The target is a nuclear transport factor 2 family protein from Nocardiopsis alba.

Target sequence: MVVRMNGETAASAVAGFISIWNERDPKARRAAGERVLAPNVVYVDPEISAEGLAAFDAYVDTWQRSFPGMNFHFKEVRAHHDLVHFEWGFGRPGGEVVAEGWDAMTLGDQGIARVYGFFA

Starting binder sequence: MKRRLSSITAEELLEMISNFREQVKNGEVSPSGSVLFRILYKIFLLYVRENGNDDEISRAFSELLRFR

All structures and effects on binding described here are computed predictions, not measurements.

## Design 1

Q: The starting binder is the first reference. In its first helix, Asn19 hydrogen-bonds to the backbone of target Arg65; in its second, Ile43 contacts target Phe67, Met70 and Val98. What do Asn19Asp and Ile43Val do together?

A: Predicted affinity falls. Asp19 touches Arg65 without the hydrogen bond, and the shorter Val43 no longer reaches Phe67. Either loss could be responsible.

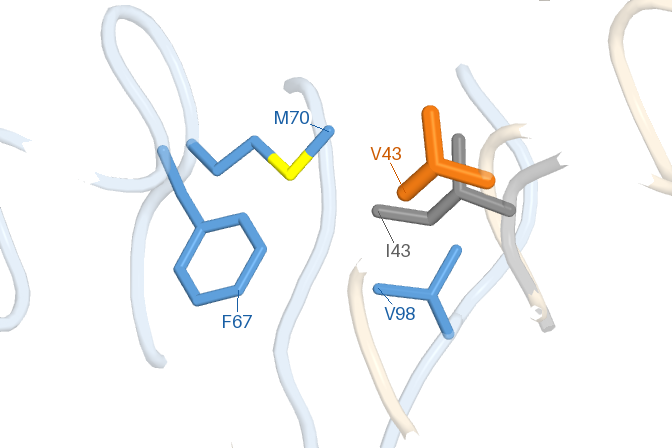
Ile43Val beside target Phe67, Met70 and Val98, with the old side chain gray, the new one orange and target residues blue. Only one of the repeated predictions is pictured each time, with dashes for its possible hydrogen bonds; the text counts only contacts that most of the models share.

## Design 2

Q: Binder loop residue Arg3 has no stable target contact, while second-helix Leu36 rests against target Trp63 and Phe67. What follows from Arg3Ser with Leu36Lys?

A: The pair is predicted to strengthen binding and becomes the reference. Ser3 stays free, while Lys36 keeps the aromatic contacts and adds hydrogen bonds to target Thr62 and Ser66. Lysine's long carbon chain and polar tip probably suit this mixed surface, though the mutations are not tested separately.

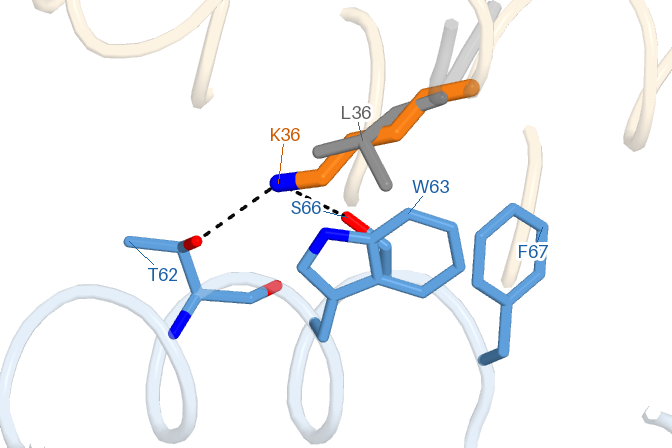
Leu36Lys with target Thr62, Trp63, Ser66 and Phe67.

## Design 3

Q: Binder loop residue Leu5 grazes target Arg92. Does Leu5Arg matter?

A: Predicted binding is about the same, and the reference stays. Arg5 only brushes target Gly94 and Gly95, apparently finding no partner for its charge.

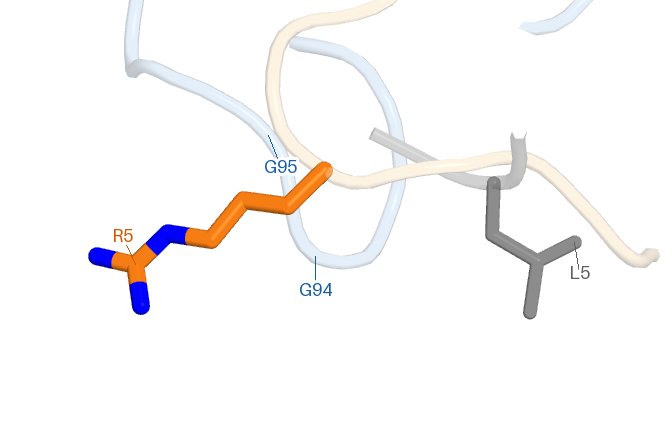
Leu5Arg near target Gly94 and Gly95, with the old binder overlaid on the new pose.

## Design 4

Q: On the binder's second helix, Leu46 leans against target Glu96 and Arg49 forms a salt bridge with it. How do Leu46Ala and Arg49Pro fare?

A: This design is less likely to bind, by the model. Neither new residue holds the target, and binder Lys42 loses target Val98. Proline may also disturb the helix, but the mutations' effects cannot be separated.

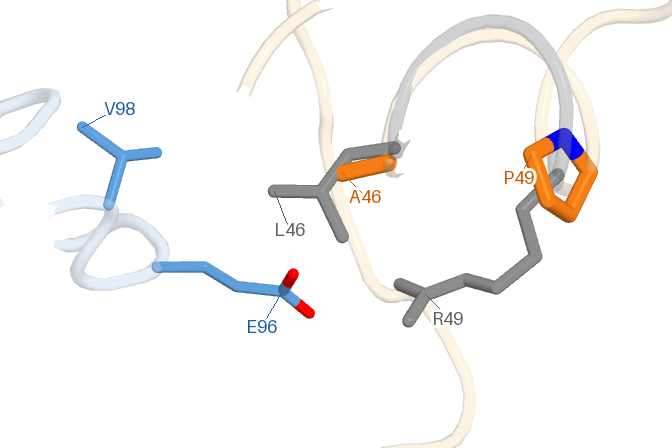
Leu46Ala and Arg49Pro with target Glu96 and Val98.

## Design 5

Q: Gln23, in the binder's first helix, hydrogen-bonds to target Ser66 and the Thr62 backbone. What does Gln23Lys do?

A: It is predicted to weaken binding. Lys23 makes only glancing contacts, and binder Glu28 loses its salt bridge to target Arg65. Glutamine's neutral amide, which both donates and accepts hydrogen bonds, probably fits better than a positive charge near Arg65.

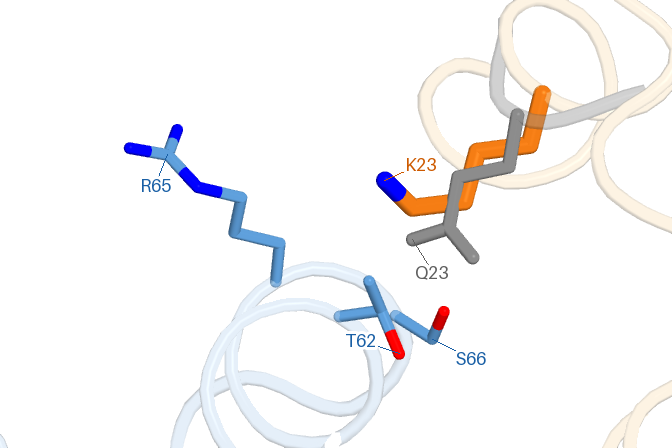
Gln23Lys with target Thr62, Arg65 and Ser66.

## Design 6

Q: Binder loop residue Ser6 lightly touches target Gly94 and Gly95. What comes of Ser6Ala?

A: Predicted affinity holds about level, leaving the reference in place. Ala6 still skims Gly95, and the serine hydroxyl seems to contribute little.

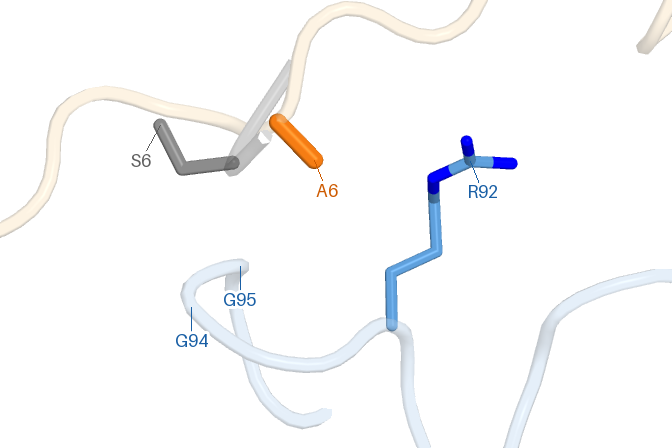
Ser6Ala near target Arg92, Gly94 and Gly95.

## Design 7

Q: Met16, in the binder's first helix, lies against target Phe67 and Met70. What is the effect of Met16Ile?

A: Predicted affinity rises, making this the new reference. Ile16 keeps only Phe67, but binder Phe20 now meets target Ser66 and Phe67, and binder Gln23 nestles against Ser66. The compact, branched side chain may let the helix settle more snugly.

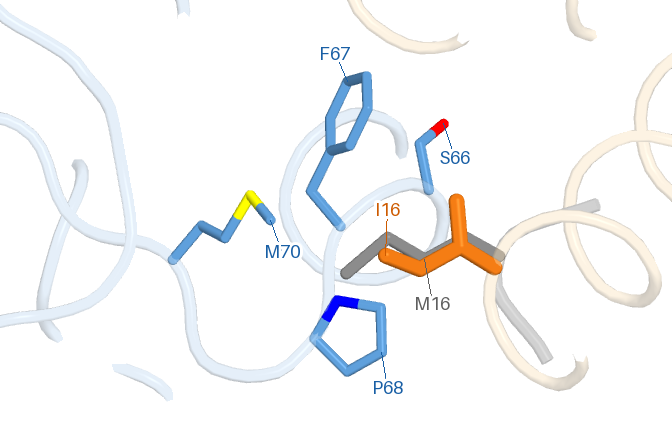
Met16Ile with target Ser66, Phe67, Pro68 and Met70.

## Design 8

Q: Binder loop residue Ser34 makes slight contact with target Glu47. How does Ser34Thr compare?

A: By the model, binding becomes less likely. Thr34 also just grazes Glu47, but binder Lys36 loses its hydrogen bond to the target's Thr62 backbone. The added methyl may shift the start of the second helix.

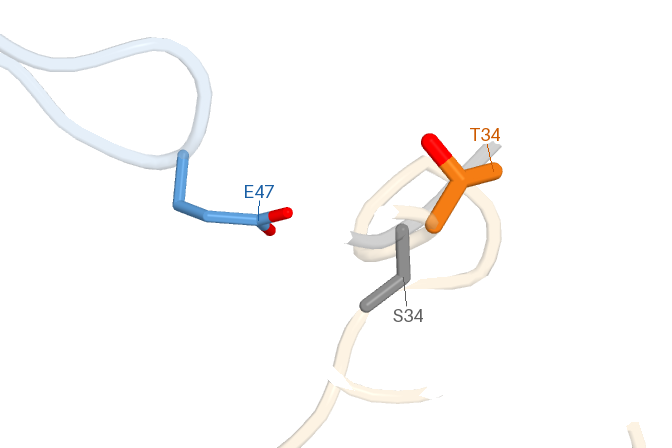
Ser34Thr beside target Glu47.

## Design 9

Q: Ile39, in the binder's second helix, sits among target Trp63, Phe67, Phe90, Val98 and Ala99. What happens with Ile39Thr?

A: Predicted affinity drops. Thr39 loses Trp63, and the contacts gained in Design 7 disappear. A smaller, polar side chain probably fills this hydrophobic pocket poorly.

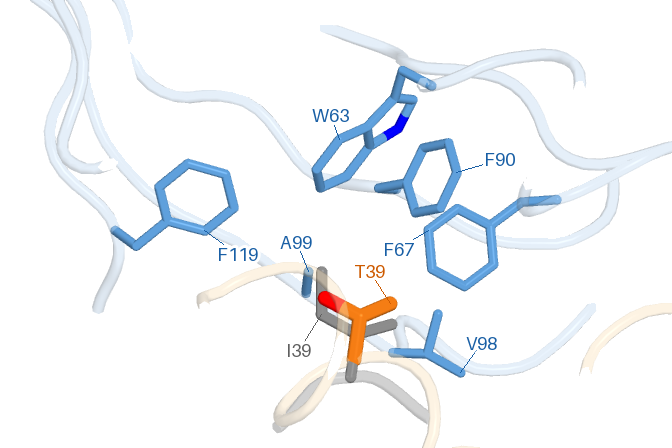
Ile39Thr with target Trp63, Phe67, Phe90, Val98, Ala99 and Phe119.

## Design 10

Q: Binder Ile43 contacts target Phe67, Met70 and Val98. What does Ile43Trp bring?

A: It is predicted to weaken binding greatly. Trp43 reaches target Arg92 but loses Phe67, and binder Phe20 comes away from the target. The bulky ring probably props the interface open.

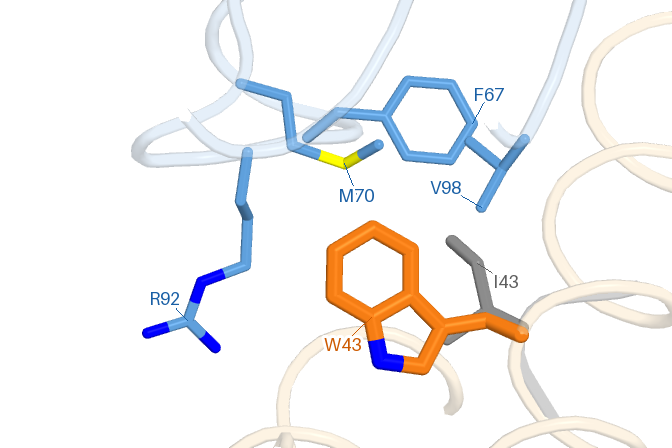
Ile43Trp with target Phe67, Met70, Arg92 and Val98.

## Design 11

Q: Val29, in the loop between the binder's helices, brushes target Ser66. Does Val29Ile change anything?

A: The design is more likely to bind, by the model, and takes over as the reference. Ile29 touches Ser66 just as lightly, so the contacts do not explain the gain.

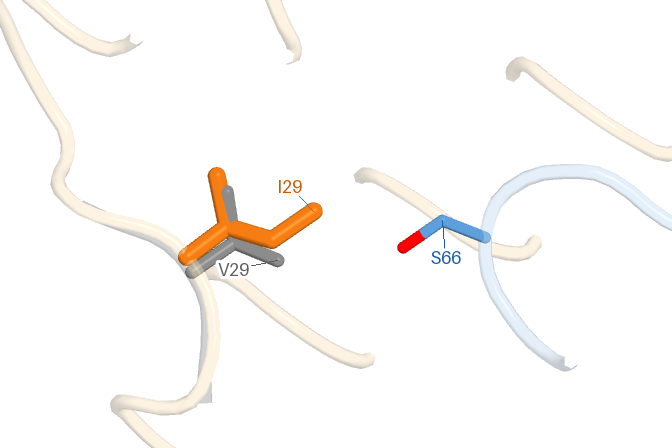
Val29Ile beside target Ser66.

## Design 12

Q: Binder Lys36 hydrogen-bonds to target Thr62 and Ser66 while lying against Trp63 and Phe67. What results from Lys36Ser?

A: Predicted affinity falls sharply. Ser36 keeps Phe67 and hydrogen-bonds to target Glu47, but loses Thr62, Trp63 and Ser66. Serine seems too short to span this site.

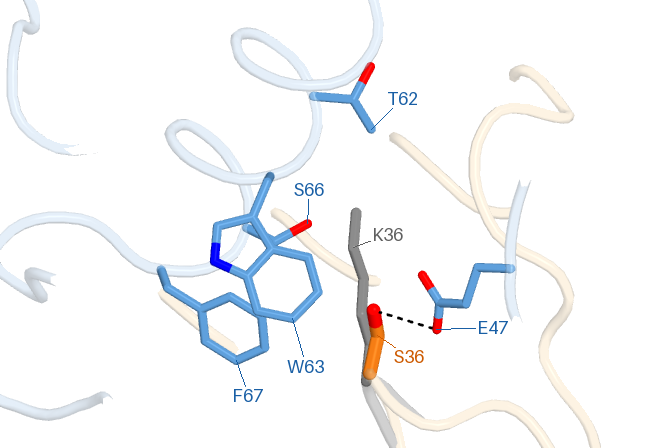
Lys36Ser with target Glu47, Thr62, Trp63, Ser66 and Phe67.

## Design 13

Q: Binder Asn19 touches target Arg65 and hydrogen-bonds to its backbone. What does Asn19Asp do alone?

A: Binding is predicted to weaken. Asp19 merely skims target Arg65 and Ser66, and binder Glu15, Ile16 and Gln23 also lose contacts. Aspartate cannot donate a hydrogen bond to a backbone carbonyl, which probably matters more than its charge complementing arginine.

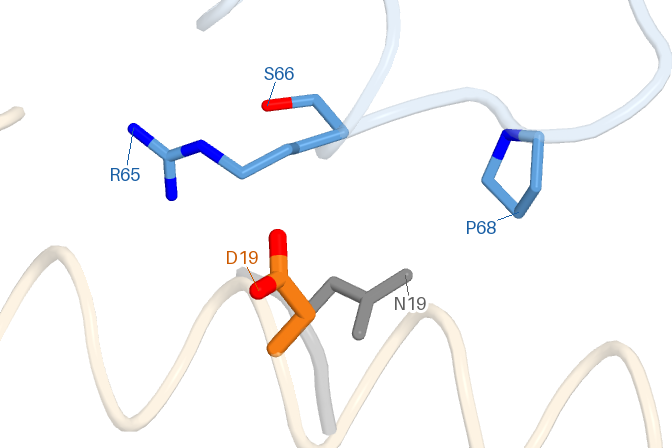
Asn19Asp with target Arg65, Ser66 and Pro68.

## Design 14

Q: Binder Ile16 rests against target Phe67. How does Ile16Thr fare?

A: The model makes this design less likely to bind. Thr16 loses Phe67 and only grazes target Ser66 and Pro68, while binder Ser7 loses its backbone hydrogen bond to target Arg92. Threonine is also branched, so isoleucine's hydrophobic bulk probably matters too.

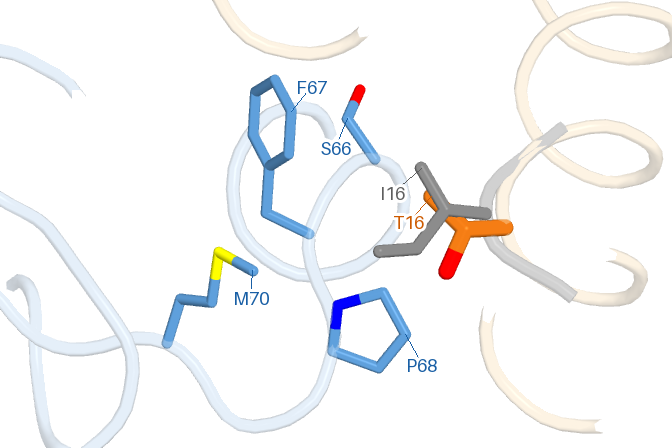
Ile16Thr with target Ser66, Phe67, Pro68 and Met70.

## Design 15

Q: In the current reference, binder Leu5 has no lasting target contact. What follows from Leu5Phe?

A: Predicted affinity is essentially unchanged, so the reference stands. Phe5 only brushes target Glu96; as with Leu5Arg, the position appears peripheral.

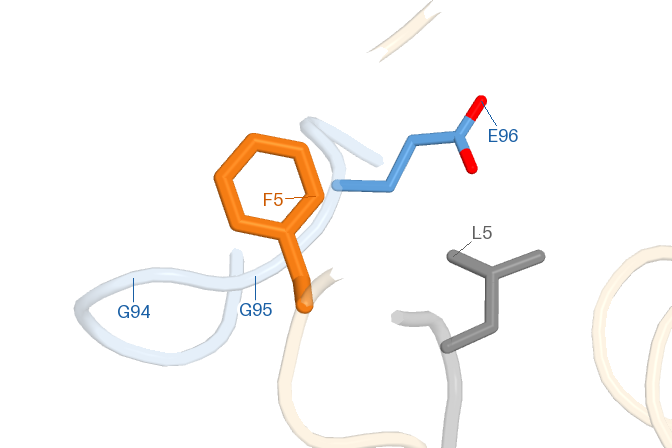
Leu5Phe near target Gly94, Gly95 and Glu96, with the old binder overlaid on the new pose.

## Design 16

Q: Binder loop residue Glu28 touches target Thr62 and forms a salt bridge with target Arg65. What does Glu28Lys do?

A: By the model, binding is far less likely. Lys28 makes no stable contact, and binder Gln23 and Lys36 each lose a hydrogen bond. Reversing the charge probably turns attraction to Arg65 into repulsion, loosening the neighboring network.

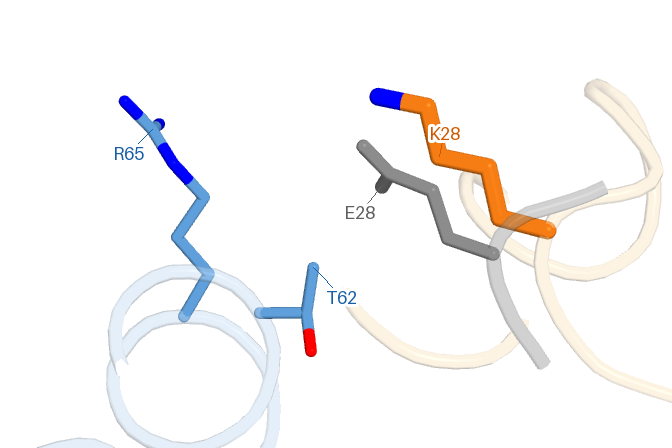
Glu28Lys with target Thr62 and Arg65.

## The overall best design

Design 11 is the best, carrying Arg3Ser, Leu36Lys, Met16Ile and Val29Ile. It is much more likely to bind than the starting binder, by the model, and its interface is predicted with confidence.

Final binder sequence: MKSRLSSITAEELLEIISNFREQVKNGEISPSGSVKFRILYKIFLLYVRENGNDDEISRAFSELLRFR

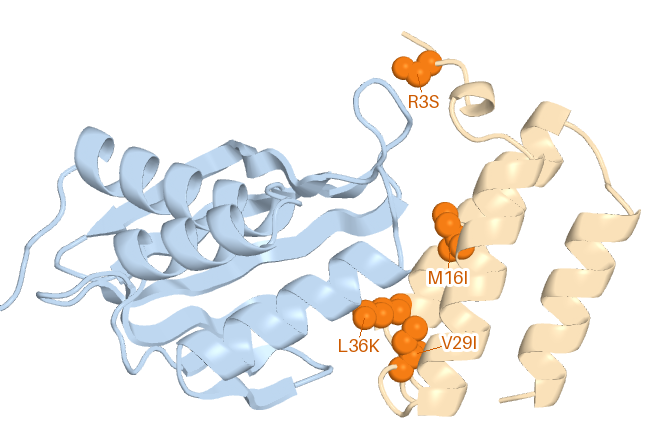
The final complex, with the target pale blue, the binder pale orange and side chains that differ from the start as orange spheres.

## What this target wants

The predictions favor medium-sized hydrophobic side chains around target Phe67, with isoleucine at binder positions 16, 39 and 43. Along the target helix bearing Thr62, Arg65 and Ser66, they favor neutral amides at binder 19 and 23, a negative charge at 28, and lysine's long reach at 36.

Binder Leu46 and Arg49, facing target Glu96, appear worth keeping, though they are tested only together. Serine at binder 34 and isoleucine at 29 are also preferred, for less clear reasons, while positions 5 and 6 tolerate the mutations tried. Binder Val35, against target Pro46, Glu47 and Phe119, and binder Glu12, paired with target Arg92, contribute contacts but remain untested.

On the binder, the predictions argue against threonine at 16 or 39, a bulky ring at 43, a short side chain at 36, aspartate at 19, and positive charge at 23 or 28.